User: The target is 2-amino-4-hydroxy-6-hydroxymethyldihydropteridine diphosphokinase.

Target sequence: MTKVYLGLGSNVGDREHQLKEALRLLDAQQSIKVTRVSSLYETAPVGYVDQPDFLNLCAEIETDLTPQAVLKNGLDIEQQLHRVRKERWGPRTLDIDILLYGNKIIEDQDLSIPHPRMAERAFVLIPLQEIAPEAINPRTQTKIKDIEVPDETVNKYHKR

Starting minibinder: QSLRVRLAASMRYLARNAEEMSDEEFEAFIRFLERLFEAFAAEEGRGSVTYALWREYFEENIRDFREYLARRKAAQ

Reply: All structures and outcomes here are computed predictions, with none measured in an experiment.

User: The first mutant carries Phe32Tyr and Trp54His. Binder Phe32 has no lasting target contact, while Trp54, in helix 3, rests on target Arg24 and Ala28 and hydrogen-bonds to Asp27. What happens?

Reply: Predicted binding is essentially unchanged, so the starting design remains the baseline. Tyr32 makes no lasting contact, and His54 keeps tryptophan's partners, probably because it also offers a ring with an NH donor. Elsewhere, the binder gains hydrogen bonds to target Gln29 and Gln30, but loses Val5's contact with Ala28 and Leu53's backbone bond to Arg24.

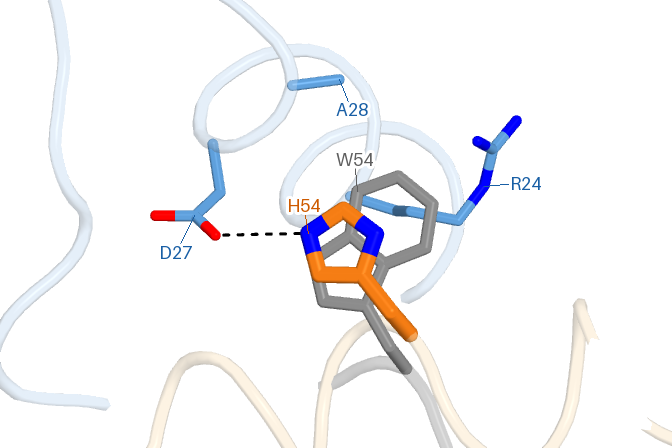
Trp54His beside target Arg24, Asp27 and Ala28, with the old side chain gray, the new one orange and target residues blue. The close-ups each come from a single predicted structure, whose polar contacts are dashed; the text follows the consensus of the predictions, so the two can differ.

User: What about Glu19Ala with Trp54Tyr? Glu19, in helix 1, has no stable target partner, and Trp54 bonds to target Asp27.

Reply: The calculation strongly disfavors it, and no reliable complex emerges. Tyrosine's hydroxyl may be poorly placed to replace the ring NH, though Glu19Ala could contribute.

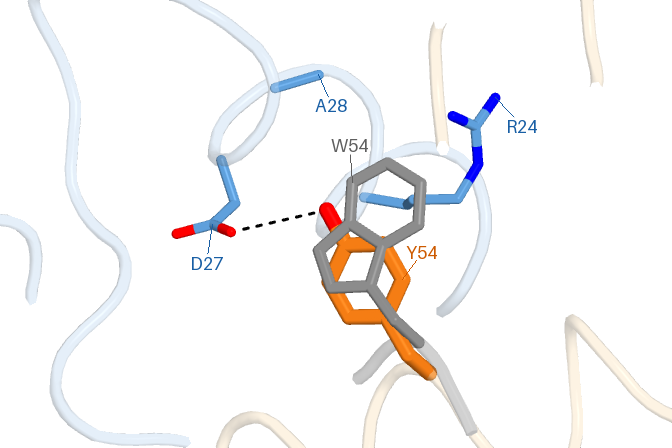
Trp54Tyr with target Arg24, Asp27 and Ala28.

User: And Arg4Gln with Glu56Met? Arg4, in helix 1, binds target Asp27 through a salt bridge and a bond to its backbone. Glu56, in helix 3, pairs with target Lys20.

Reply: This is predicted to weaken binding greatly, leaving the placement uncertain. Neutral glutamine cannot replace arginine's charge at Asp27, a plausible cause, but neither mutation is isolated.

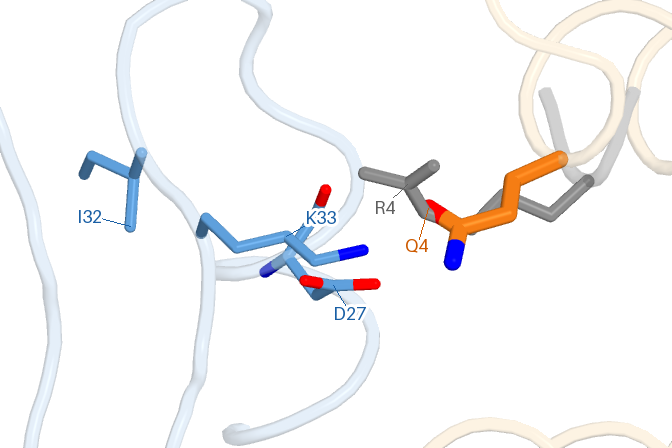
Arg4Gln overlaid on the baseline pose, near target Asp27, Ile32 and Lys33.

User: Suppose Trp54Tyr comes with Glu56Val, changing the residues that meet target Asp27 and Lys20?

Reply: The pair is heavily disfavored, with no trustworthy pose. Tyr54 recurs, adding to the suspicion against it, although valine is also a poor helix former.

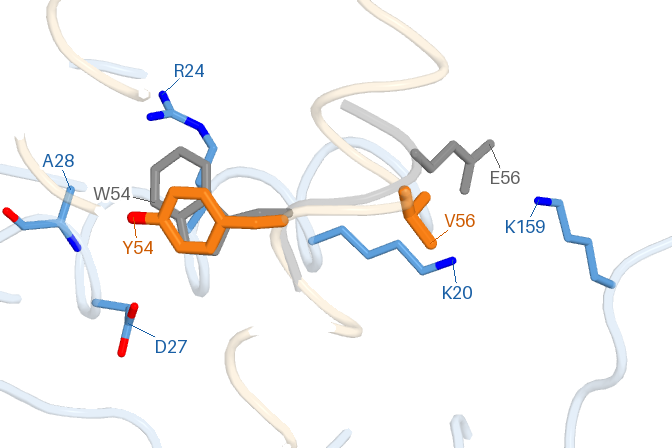
Trp54Tyr and Glu56Val with target Lys20, Arg24, Asp27, Ala28 and Lys159.

User: How do Arg4Lys and Trp54Lys fare? Both original residues bond to target Asp27.

Reply: Predicted binding weakens sharply, and the binder finds no convincing position. Positive charge alone seems insufficient: lysine lacks both arginine's broad array of donors and tryptophan's flat ring.

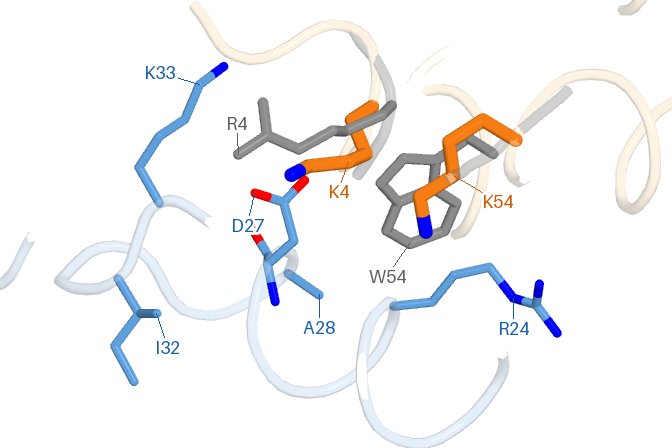
Trp54Lys and Arg4Lys overlaid on the baseline pose, near target Arg24, Asp27, Ala28, Ile32 and Lys33.

User: What about Val49Ser with Trp54His? Val49, in helix 3, leans on Thr35 in a target strand, and Trp54 covers target Arg24 and Ala28.

Reply: The calculation strongly disfavors this mutant and cannot place it reliably. Since His54 is tolerated earlier, the likelier cause is serine, which removes valine's nonpolar surface from the strand.

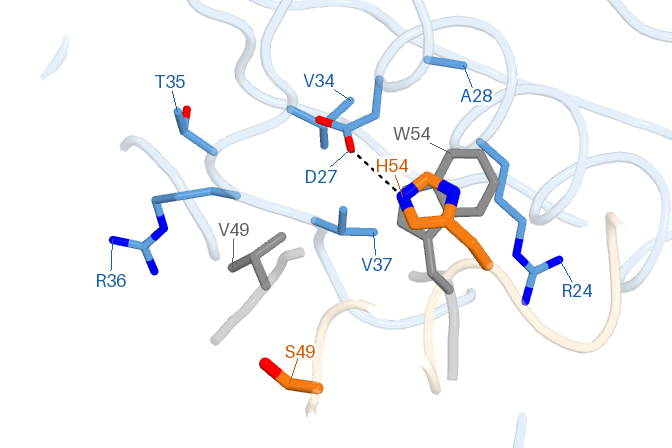
Trp54His and Val49Ser with target Arg24, Asp27, Ala28, Val34, Thr35, Arg36 and Val37.

User: And Phe40Leu, Ala52Gln and Trp54His? Of these, only Trp54 steadily touches the target, at Arg24, Asp27 and Ala28.

Reply: Together they are predicted to strengthen binding, and all three enter the baseline. His54 retains those contacts, while Leu40 and Gln52 make no lasting ones. Binder Arg4 gains hydrogen bonds to the backbone of target Gln29 and Ile32, and Ser2 gains one to Gln30. Val5's Ala28 contact and Leu53's bond to Arg24 disappear. A small change in seating may help, but no single mutation can be credited.

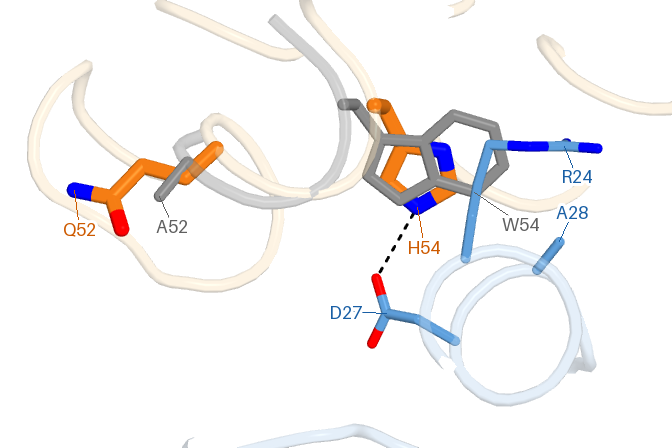
Trp54His and Ala52Gln with target Arg24, Asp27 and Ala28.

User: What do Gln1Leu and Ala8Asp do? Gln1, at the binder's tip, only grazes target Gln30, and Ala8, in helix 1, just brushes target Ala28.

Reply: They are predicted to strengthen binding greatly, and both join the baseline. Leu1 lies against Gln30, while Asp8 contacts Ala28 and forms a salt bridge with target Arg24. Added packing and charge pairing probably outweigh a new close approach between binder Arg12 and Arg24, both positive. Each mutation's share is unknown.

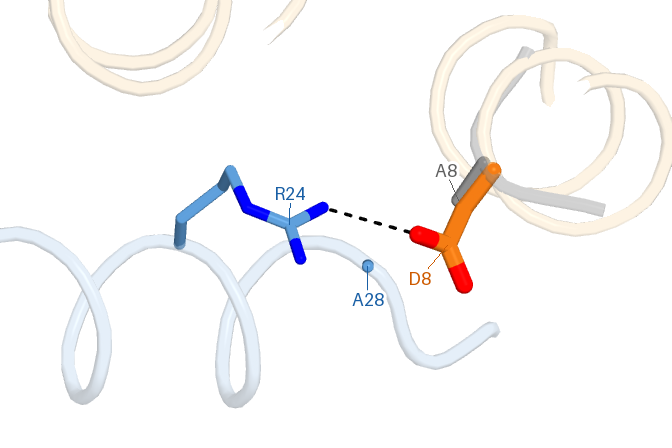
Ala8Asp with target Arg24 and Ala28.

User: What about Arg4Glu with Leu53Tyr? Arg4 now pairs with target Asp27 and bonds to the backbone of Asp27, Gln29 and Ile32. Leu53, in helix 3, nestles against target Leu23, Asp27 and Val34.

Reply: Binding is predicted to be far weaker, with no dependable pose. Glutamate would repel Asp27 and cannot donate to backbone carbonyls, while tyrosine may crowd leucine's site.

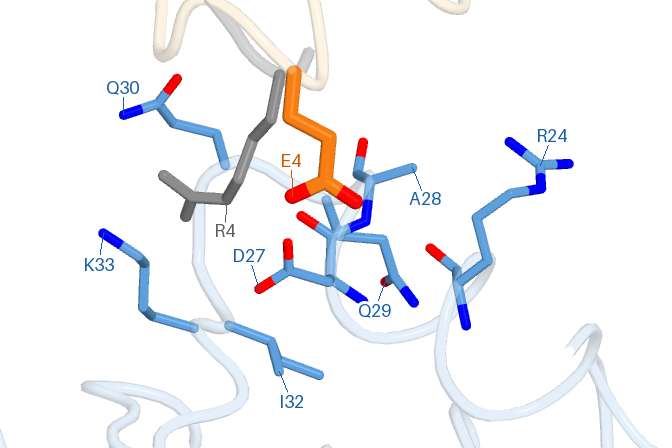
Arg4Glu overlaid on the baseline pose, near target Arg24, Asp27, Ala28, Gln29, Gln30, Ile32 and Lys33.

User: And Leu1His with Thr50Arg? Leu1 touches target Gln30, and Thr50, in helix 3, sits against target Asp27 and hydrogen-bonds to it.

Reply: These are strongly disfavored, and the complex becomes uncertain. Arginine complements aspartate in charge, but may be too long where threonine fits closely. Losing Leu1's packing could also matter.

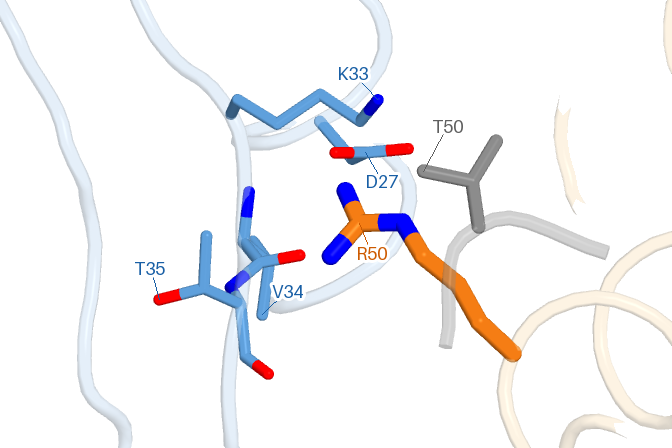
Thr50Arg overlaid on the baseline pose, near target Asp27, Lys33, Val34 and Thr35.

User: How about Arg4Asp, Glu44Asp and Leu53Thr? Arg4 pairs with target Asp27, Glu44 in helix 2 pairs with target Lys33, and Leu53 meets target Leu23 and Val34.

Reply: The calculation comes out heavily against them, without a credible pose. Asp4 would put like charges together, Asp44 has less reach, and Thr53 offers less nonpolar surface. Any could contribute.

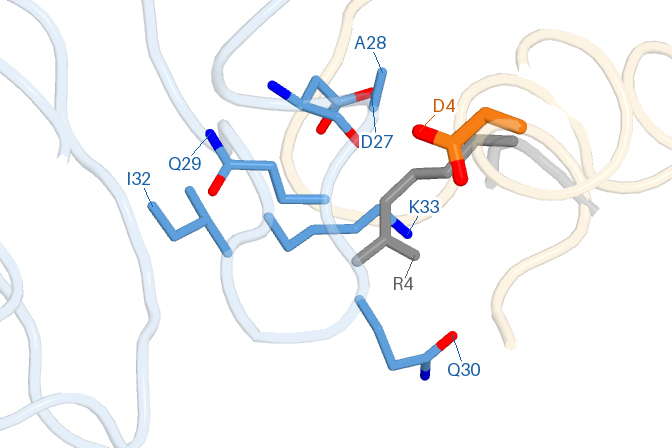
Arg4Asp overlaid on the baseline pose, near target Asp27, Ala28, Gln29, Gln30, Ile32 and Lys33.

User: What of Val5Leu with Leu53Tyr? Val5, in helix 1, now touches the target's Gln29 and Gln30 loop, and Leu53 contacts target Leu23, Asp27 and Val34.

Reply: They are predicted to weaken binding severely, and no clear placement results. Tyr53 appears again, suggesting a poor fit there, although the larger Leu5 might also crowd the loop.

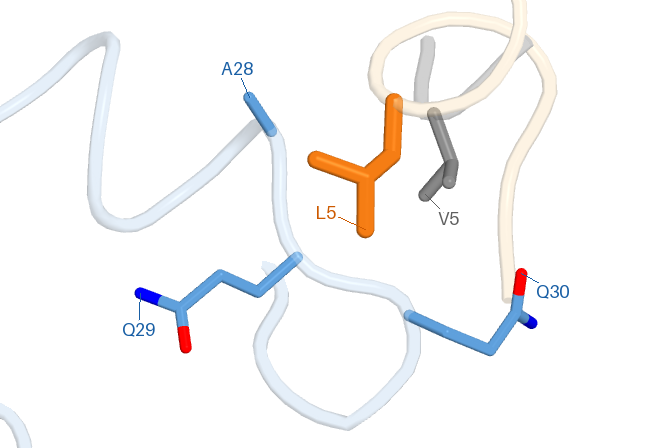
Val5Leu overlaid on the baseline pose, near target Ala28, Gln29 and Gln30.

User: And Arg4Val, Arg12Phe and Tyr57His? Arg4 binds target Asp27, Arg12 lies near target Arg24, and Tyr57, in helix 3, covers target Glu21 and Arg24.

Reply: This mutant is greatly disfavored, with no reliable binding mode. Any relief of repulsion at position 12 is probably outweighed by losing Arg4's bonds or shrinking the ring at 57.

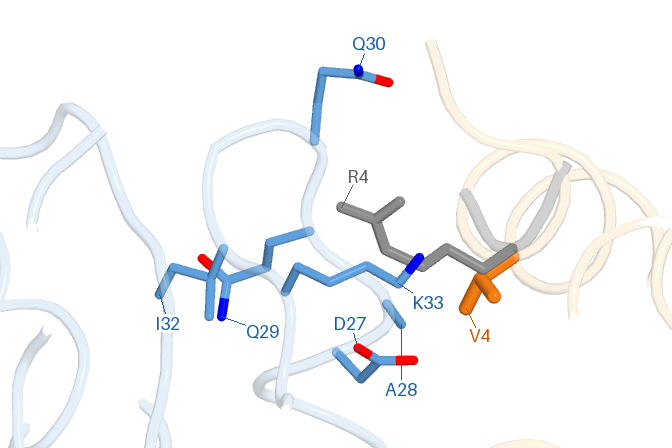
Arg4Val overlaid on the baseline pose, near target Asp27, Ala28, Gln29, Gln30, Ile32 and Lys33.

User: What if Arg4Asp accompanies Leu53Trp? Both original residues touch target Asp27, and Leu53 also reaches target Leu23 and Val34.

Reply: Predicted binding falls steeply, and the pose is unresolved. Charge reversal beside Asp27 could suffice, and tryptophan may be too bulky for leucine's place.

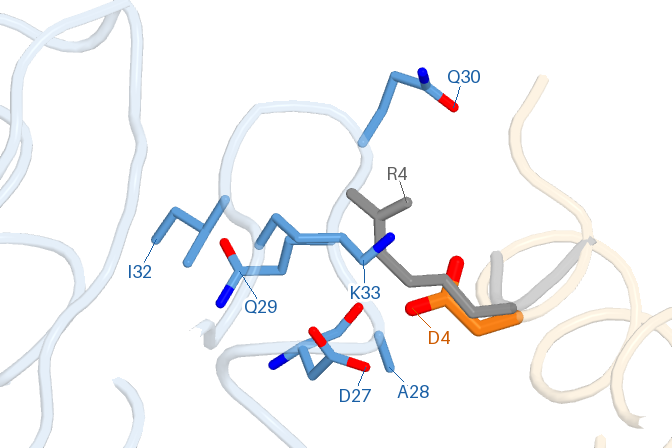
Arg4Asp overlaid on the baseline pose, near target Asp27, Ala28, Gln29, Gln30, Ile32 and Lys33.

User: How do Glu44Asp and Tyr57Glu fare? Glu44 pairs with target Lys33, and Tyr57 rests on target Glu21 and Arg24.

Reply: The calculation strongly disfavors them and yields no convincing complex. Glu57 gives up aromatic packing and may repel Glu21, while the shorter Asp44 may miss Lys33.

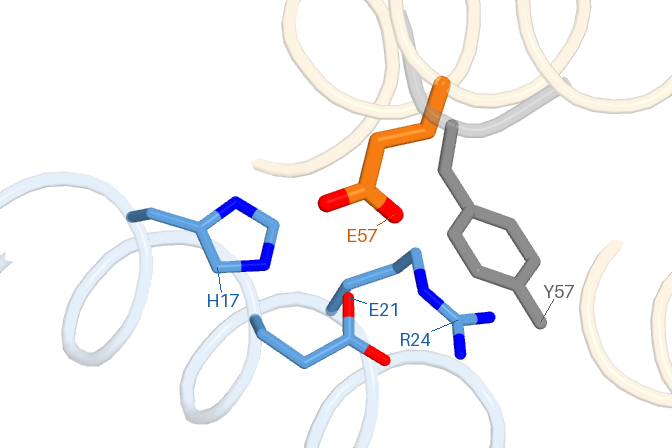
Tyr57Glu overlaid on the baseline pose, near target His17, Glu21 and Arg24.

User: What about Ser2Pro with Glu56Asp? Ser2, in the binder's opening loop, hydrogen-bonds to target Gln30, and Glu56 forms a salt bridge with target Lys20.

Reply: The pair is favored by the calculation and joins the baseline. Pro2 only skims Gln30, and Asp56 has no lasting partner, so contacts do not explain the gain. Proline might stiffen the start of helix 1, but that is conjecture.

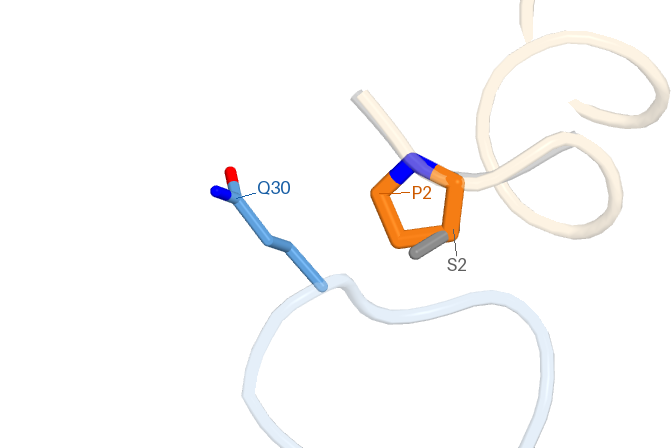
Ser2Pro with target Gln30.

User: And Arg4Trp, Glu44Phe and Tyr57Lys? Arg4 and Glu44 pair with target Asp27 and Lys33, respectively, and Tyr57 lies on target Glu21 and Arg24.

Reply: These are predicted to weaken binding drastically, leaving no trustworthy pose. Neither aromatic residue can form a salt bridge, and Lys57 would bring positive charge toward Arg24. The effects cannot be separated.

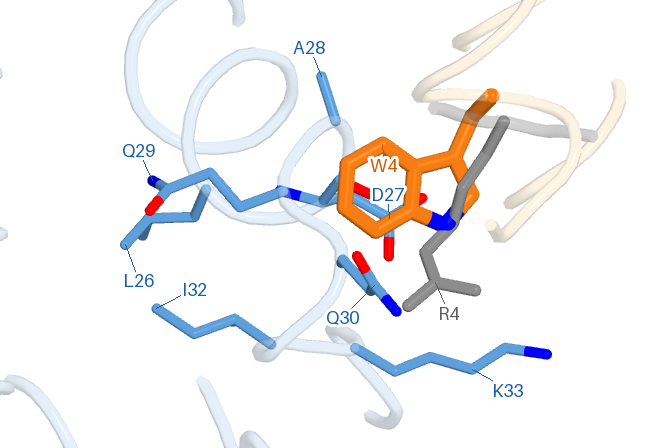
Arg4Trp overlaid on the baseline pose, near target Leu26, Asp27, Ala28, Gln29, Gln30, Ile32 and Lys33.

User: Which design is best overall?

Reply: The one carrying Gln1Leu, Ser2Pro, Ala8Asp, Phe40Leu, Ala52Gln, Trp54His and Glu56Asp. Its interface is confidently modelled, and it is predicted to bind far more strongly than the start.

Final sequence: LPLRVRLDASMRYLARNAEEMSDEEFEAFIRFLERLFEALAAEEGRGSVTYQLHRDYFEENIRDFREYLARRKAAQ

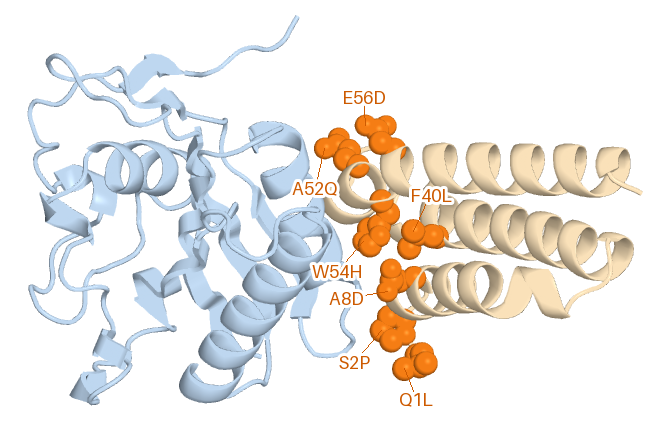
The final complex, with the target pale blue, the binder pale orange and side chains that differ from the start as orange spheres.

User: What does this target want from a binder?

Reply: The predictions favor surrounding target Asp27 with hydrogen-bond donors: arginine at binder position 4, which also reaches the nearby backbone, compact threonine at 50, and histidine or tryptophan at 54. Target Arg24 suits aspartate at 8 and tyrosine at 57, while target Lys33 pairs with glutamate at 44. Modest nonpolar side chains supply the packing: Leu53 on target Leu23 and Val34, Val49 on Val34 and Thr35, and Leu1 and Val5 on the loop around Gln30. The salt bridge to target Lys20 appears dispensable.

The predictions argue against replacing Arg4, even with lysine, putting aromatic residues or threonine at 53, serine at 49, or tyrosine or lysine at 54, and removing Tyr57. Because every mutant combines mutations, these preferences for individual positions remain inferences.